# Exploring a minibinder interface on a DUF3127 protein

The target was a DUF3127 domain-containing protein from a Flavobacteriales bacterium, possibly one domain of a longer chain. Its site comprised β-strands bearing aromatic and basic side chains, plus an adjoining loop. The starting binder, an 88-residue helical protein, also touched the target's acidic C-terminal tail.

Target sequence: MEISGKITKIFDLKAFDSGFQLREFVVTTNEQYPQPLSMRFVNERCNILESFSEGDDVTAYCDIRGREYNGRYFVNLQAWKMEKLSQEQPTDDLLADEIPPQSNDVLLEESQEEDDLPF

Starting binder: SRIMRMIALRLAQRLLRLLNELERSGEQSNEALARIVESFIREARENGLYKLARRFERVLNQAKGEDFDVAIGAIKALAKAVIKKLSQ

Here is the predicted structure of the unmutated complex.
């Protein structure tokens, strides 16, 4: 799913002891009634946000995740790609590349010695 | 010890299966997640796997206040890392 708008907020990186990482941000749509949409990158994709700033016009590519709990429904937007929109120079860099590699893996930074076990 | 390594591997593999089942169920809640992980932590302690139990306890504590997708993602990352290390 593609969502276009302006980055209005970028939050600090959250890093877990497991090595899992996430970074949240907000894209506000360019509709008649703008909508602030919370999104996140996870793990190595958090680095994508280093190339962006609040105020940038972007297209975010997200997986939509839904959950149900006690008759209530929740939606999360997990971004896997983001591109800047240029209004002054129409450089059409809108070619969709391959399906993006997804990685949620975390590597433990431990010695290769047998005595350095996780337990 | 090879026995402790096998027990740790089995416990971590079972944890990952239970987490995957929770993710596919209609009962995706942080409360259900915590119960599964706390049961794993207790079993790890009962088998003398204290470092393993402490690591999962730390990540579970870090996940407090996060939504289900973040919390389960953080826990699964540790389970997968442990399985990878013990399968070498």

All structures and all effects of sequence changes were computed predictions, never measurements. Each candidate carried replacements in the binder and was compared with the parent, the best design up to that point.

## The tail and the rim

The first candidate was p.Lys51Phe + p.Ala74Met. Lys51 had hydrogen-bonded to the backbone of target Leu117, and Ala74 had rested on target Phe16 and Phe20. The modelled interaction got weaker. Phe51 still touched the tail without that bond, Met74 kept its neighbours, and the binder shifted, losing Arg58's salt bridge to target Asp17. Either replacement could have disturbed the fit.

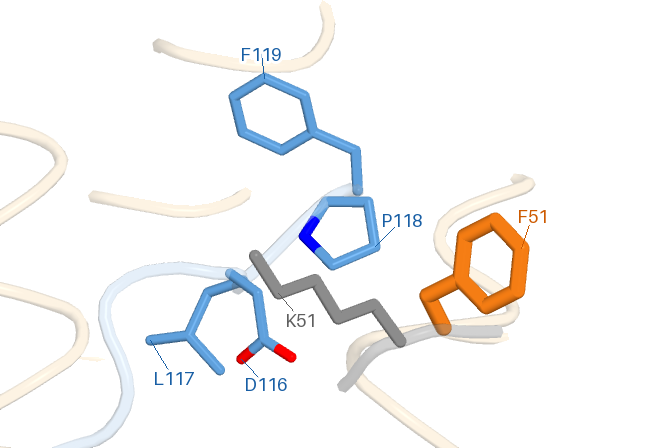
Binder p.Lys51Phe beside target Leu117, Pro118 and Phe119, with the old side chain gray, the new orange and target residues blue. Each close-up shows one of several predicted models, with close polar atoms joined by dashes; some don't hold up in repeat predictions, and the text doesn't count them.

In p.Glu23Ala + p.Glu31Gln, the original glutamates had only brushed target Arg67 and Tyr69, respectively. Predicted binding was unchanged. Neither new residue held a steady contact, suggesting these charges were dispensable.

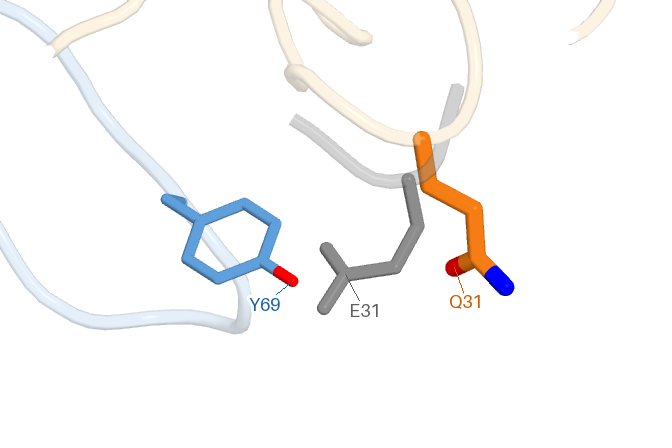
Binder p.Glu31Gln near target Tyr69.

Next, p.Gly26His + p.Ala77Arg altered a loop glycine that grazed target Glu68 and a helix 4 alanine lying against target Val106. The candidate ranked level with the parent. His26 remained peripheral, while Arg77 reached target Phe20 and hydrogen-bonded to target Gly19 and Asn43. The cost of immobilising a flexible arginine may have offset those contacts.

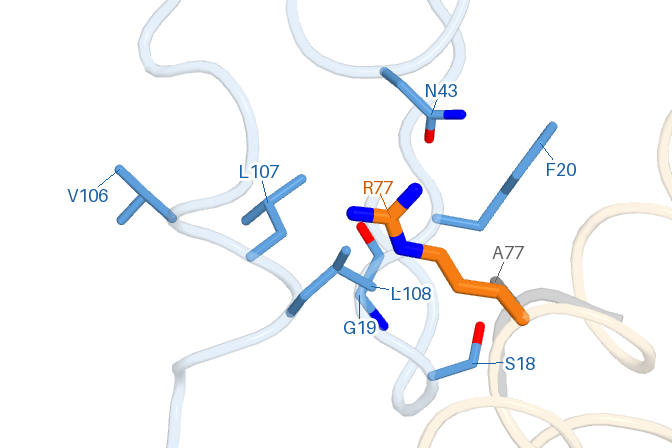
Binder p.Ala77Arg among target Ser18, Gly19, Phe20 and Asn43.

Lys85 and Leu86, ending helix 4, both touched target Pro118, and Leu86 also met target Phe119. With p.Lys85Met + p.Leu86Ile, expected affinity held steady. Met85 added target Leu117 while Ile86 lost Phe119, apparently an even exchange.

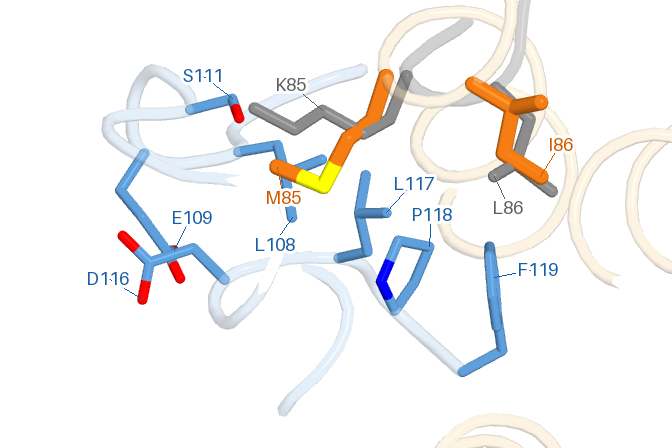
Binder p.Lys85Met + p.Leu86Ile beside target Leu117, Pro118 and Phe119.

Before p.Ala63Leu + p.Lys84Ala, Ala63 in helix 3 had skimmed target Phe16, and Lys84 had no lasting partner. Predicted binding was sharply reduced, and no reliable pose emerged. Leucine may have crowded the space beside Phe16, although losing the lysine could also have mattered.

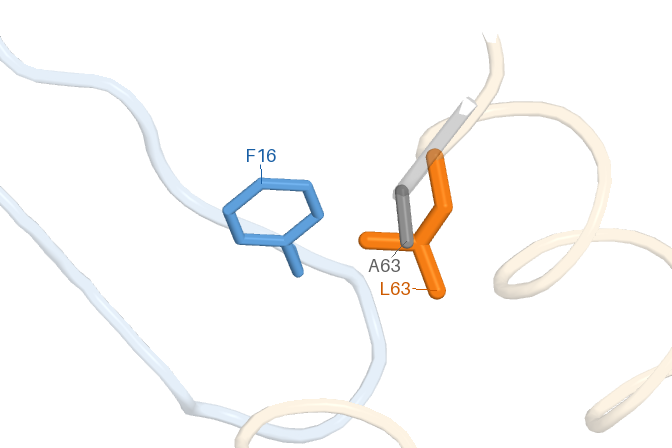
Binder p.Ala63Leu near target Phe16.

The pair p.Gln28Phe + p.Lys80Ser removed a loop glutamine's hydrogen bond to target Arg67 and a lysine's faint contact with target Asp105. The ranking stayed about the same. Ser80 had no steady partner, and Phe28 lay against target Gly66 and Arg67, its packing perhaps compensating for the bond.

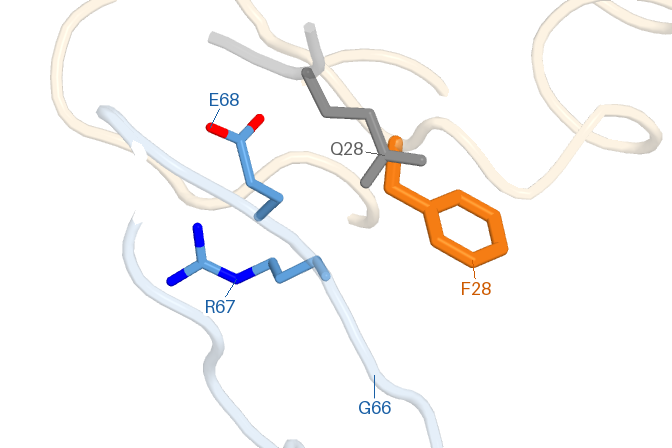
Binder p.Gln28Phe beside target Gly66, Arg67 and Glu68.

## The charged contacts and helix ends

In p.Asp69Arg + p.Leu86Tyr, the aspartate had formed a salt bridge with target Arg67, and the leucine had touched the tail. This was predicted to weaken binding greatly, leaving no trustworthy pose. A positive charge facing target Arg40, Arg65 and Arg67 was the likely problem, though the bulky tyrosine could not be excluded.

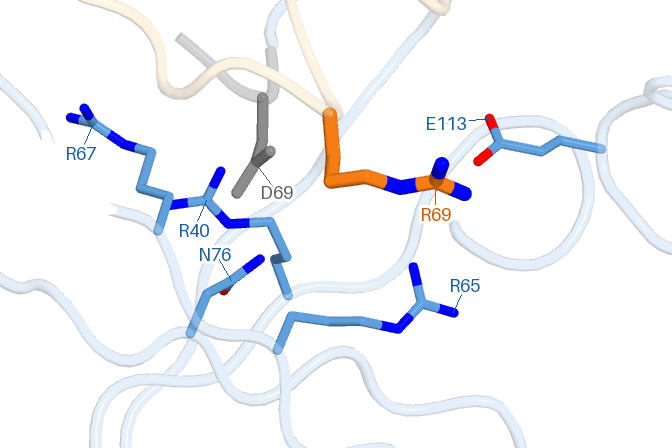
Binder p.Asp69Arg near target Arg40, Arg65 and Arg67.

Both residues replaced in p.Met4Phe + p.Leu86Ser had leaned on target Phe119. The modelled interaction was about as strong as before. Phe4 scarcely reached Phe119, Ser86 still touched it, and binder Leu49 and Lys51 lost tail contacts. The tail therefore seemed to contribute little.

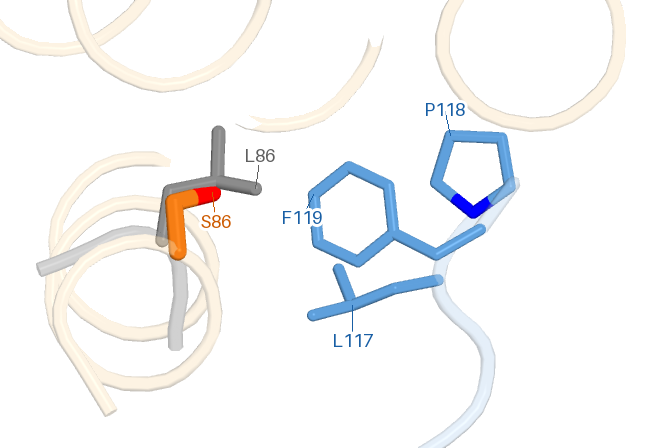
Binder p.Leu86Ser beside target Leu117, Pro118 and Phe119.

Then came p.Arg55Gln + p.Glu66Thr. Arg55 in helix 3 had grazed target Pro118, while loop residue Glu66 paired with target Lys14, touched Phe16 and sat near the like-charged Glu24. No change in affinity was expected. Both new residues made only glancing contact, so relief from repulsion may have balanced the lost salt bridge. The starting design remained the parent.

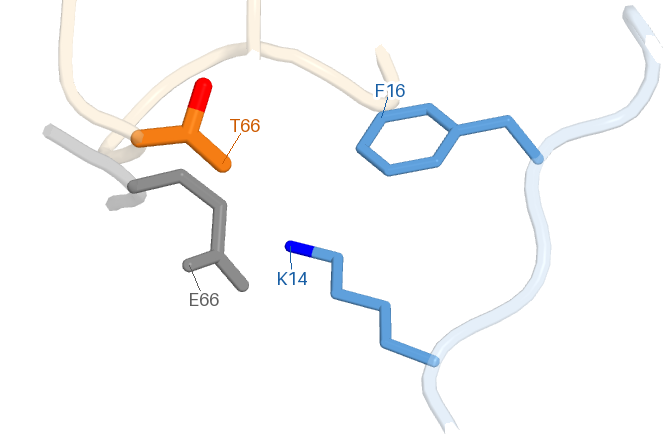
Binder p.Glu66Thr near target Lys14 and Phe16.

## The aromatic patch and its loop

The candidate p.Val70Ile + p.Ala74Val enlarged neighbouring helix 4 residues. Val70 had touched target Phe16, Leu22 and Arg40, and Ala74 target Phe16 and Phe20. Predicted binding improved, making this the parent. Ile70 traded Phe16 for Phe20, while Val74 retained both rings and a backbone hydrogen bond to target Ser18. Modest added bulk probably filled this hydrophobic patch better, whereas the earlier Met74 may have been too long.

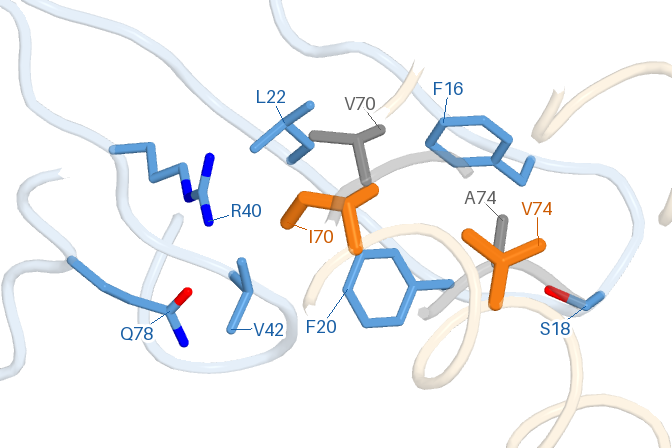
Binder p.Val70Ile + p.Ala74Val against target Phe16, Ser18, Phe20, Leu22 and Arg40.

In this parent, Lys51 held the tail, including a salt bridge to target Asp115, and Glu66 still paired with target Lys14. The candidate p.Lys51Arg + p.Glu66Ser ranked far worse. Neither new residue kept a steady contact. Since threonine at 66 and looser tail contacts had been tolerated earlier, these losses did not readily explain so large a drop.

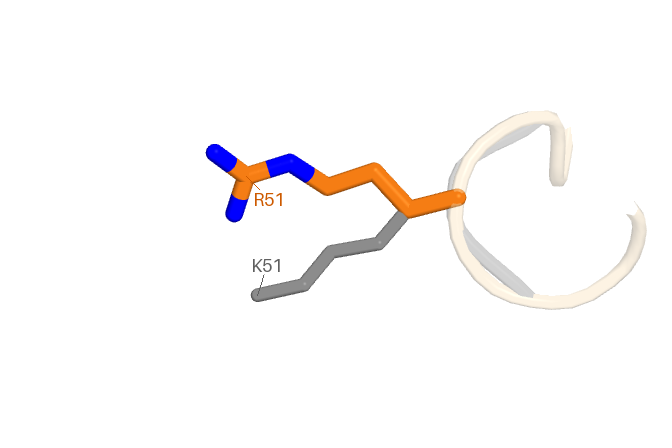
Binder p.Lys51Arg, with the old binder overlaid on the new pose and no target residue close enough to draw.

For p.Arg5Ser + p.Gln62Asn, Arg5 had touched target Phe119, while Gln62 in helix 3 had lain on target Phe16 and hydrogen-bonded to Asp17, including its backbone. The modelled interaction became much weaker. Ser5 kept its contact, but Asn62 hardly reached Asp17. Being one methylene shorter, asparagine probably could not span the gap, though its effect was not isolated.

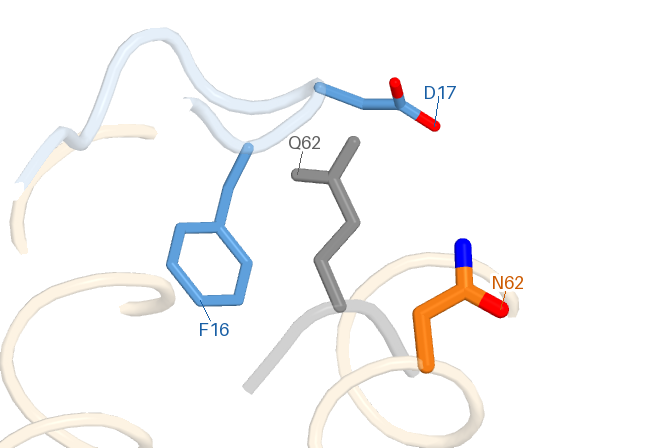
Binder p.Gln62Asn near target Phe16 and Asp17.

With p.Arg55Phe + p.Glu66Tyr, aromatics replaced an arginine brushing target Pro118 and the glutamate contacting target Lys14 and Phe16. The pair was expected to enhance affinity and became the parent. Phe55 settled against target Asp17, and Tyr66 covered target Phe16 and Leu22. A broad ring could plausibly extend the hydrophobic contact where threonine and serine could not, but the credit belonged to the pair.

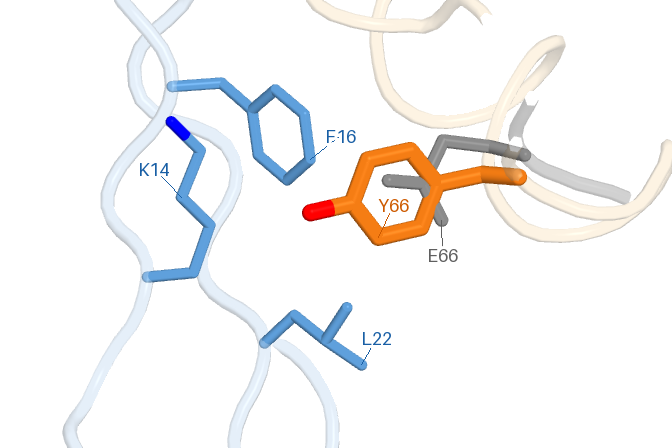
Binder p.Glu66Tyr beside target Lys14, Phe16 and Leu22.

The reversion p.Ile70Val + p.Val74Ala trimmed the residues covering target Phe16, Phe20 and Leu22. Predicted binding was reduced. Val70 moved from Phe20 back to Phe16, Ala74 kept its partners, and binder Phe55 lost target Asp17. The larger pair again appeared to fit better, even alongside the new aromatics.

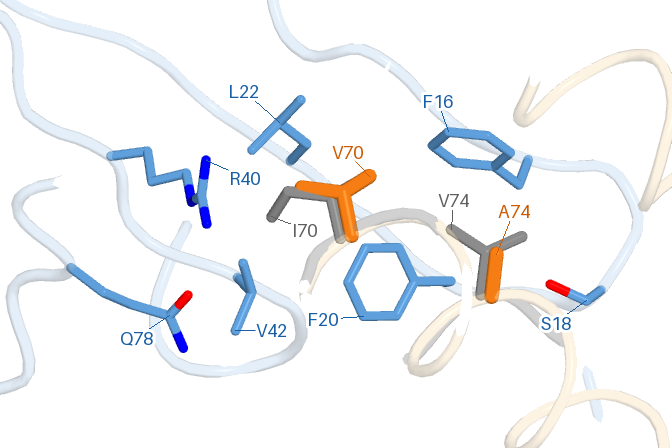
Binder p.Ile70Val + p.Val74Ala against target Phe16, Phe20, Leu22 and Arg40.

Further along helix 4, p.Leu78Ala + p.Lys85Ala shortened a leucine touching target Ser18 and a lysine now paired with target Asp116. The modelled interaction got stronger, and this candidate became the parent. Ala85 had no steady contact, Ala78 still met Ser18, and binder Val59 and Asp69 gained target Ser18 and Arg65, respectively. Less bulk at 78 may have let the loop sit more comfortably.

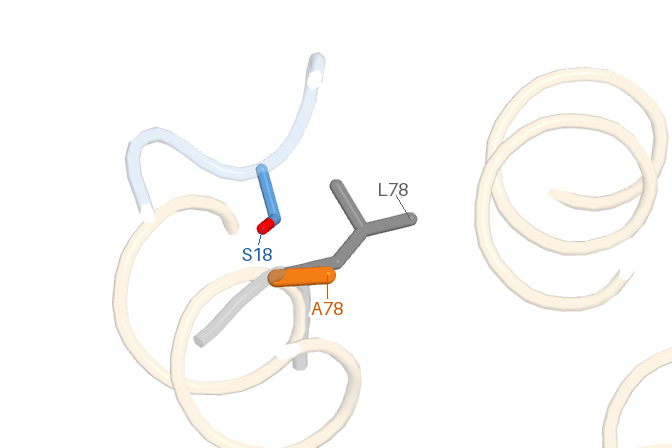
Binder p.Leu78Ala beside target Ser18.

In p.Ile70Val + p.Ala78Leu, the isoleucine had contacted target Phe20, Leu22 and Arg40, and the alanine target Ser18. These reversions were predicted to weaken binding. The pose moved, Val70 again swapped Phe20 for Phe16, and Leu78 touched Ser18 while binder Val59 lost it. Poorer filling at 70, crowding at 78, or both could have been responsible.

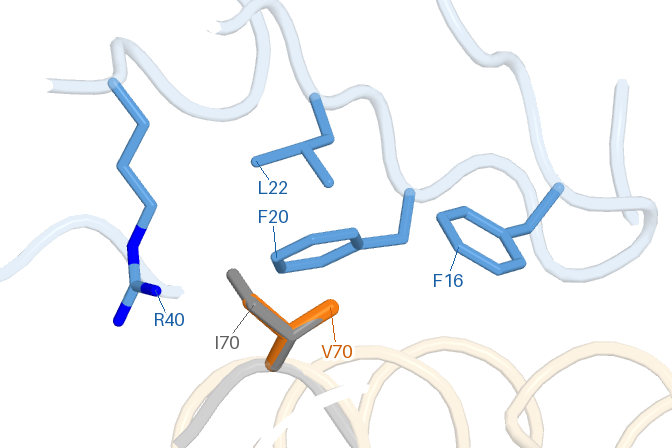
Binder p.Ile70Val near target Phe16, Phe20, Leu22 and Arg40, with the old binder overlaid on the new pose.

The candidate p.Phe55Pro + p.Val59Ile changed helix 3 residues resting on target Asp17 and Ser18, respectively. It ranked worse. Pro55 had no stable contact, Ile59 kept Ser18, and the binder shifted, separating its Ala78 from Ser18. Proline, lacking a backbone NH, may have distorted the helix, or isoleucine may have crowded the loop.

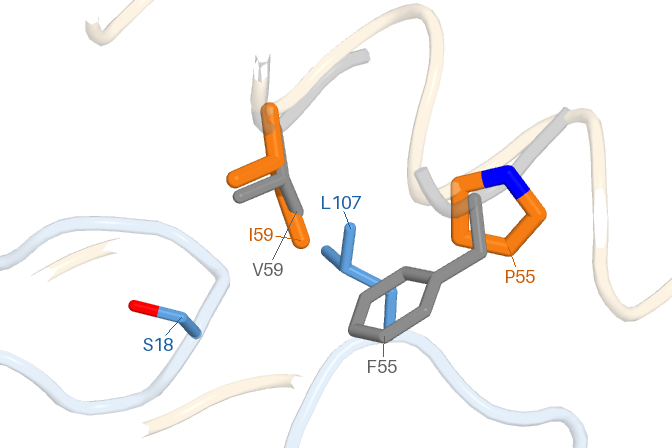
Binder p.Phe55Pro + p.Val59Ile near target Ser18 and Leu107, with the old binder overlaid on the new pose.

## What the target asked of a binder

The best design carried p.Arg55Phe + p.Glu66Tyr + p.Val70Ile + p.Ala74Val + p.Leu78Ala + p.Lys85Ala. It ranked far better than the start, with a confidently predicted interface that no longer included the tail.

Final binder: SRIMRMIALRLAQRLLRLLNELERSGEQSNEALARIVESFIREARENGLYKLARFFERVLNQAKGYDFDIAIGVIKAAAKAVIKALSQ

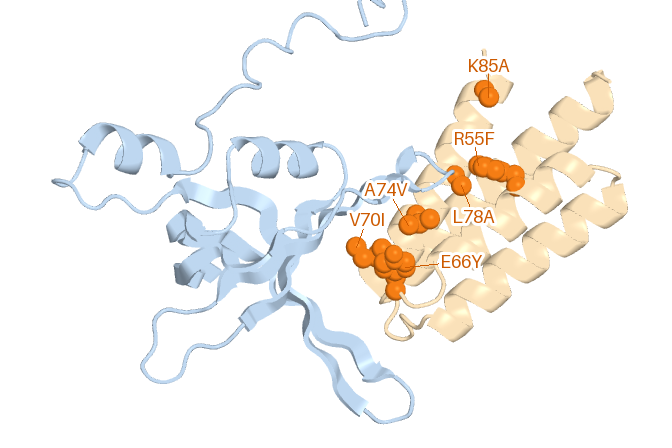
The final complex, with the target pale blue, the binder pale orange and side chains differing from the start as orange spheres.

The predictions favored covering target Phe16, Phe20 and Leu22 with an aromatic at binder position 66 and medium-sized, branched hydrophobic residues at 70 and 74. Around the target's Asp17–Ser18 loop, they favored binder Phe55, a Gln62 long enough to hydrogen-bond, and compact Val59 and Ala78, with Arg58 supplying a salt bridge. Binder Asp67 and Asp69 provided negative charge opposite target Arg40, Arg65 and Arg67.

Because replacements came in pairs, individual assignments remained inferences. With that caution, the predictions argued against positive charge at binder position 69, bulk at 63 or 78, shortening Gln62, shrinking the 70/74 pair and proline in helix 3. Extra rim or tail contacts brought no predicted benefit, although both candidates replacing binder Lys51 ranked worse, which favored leaving it in place.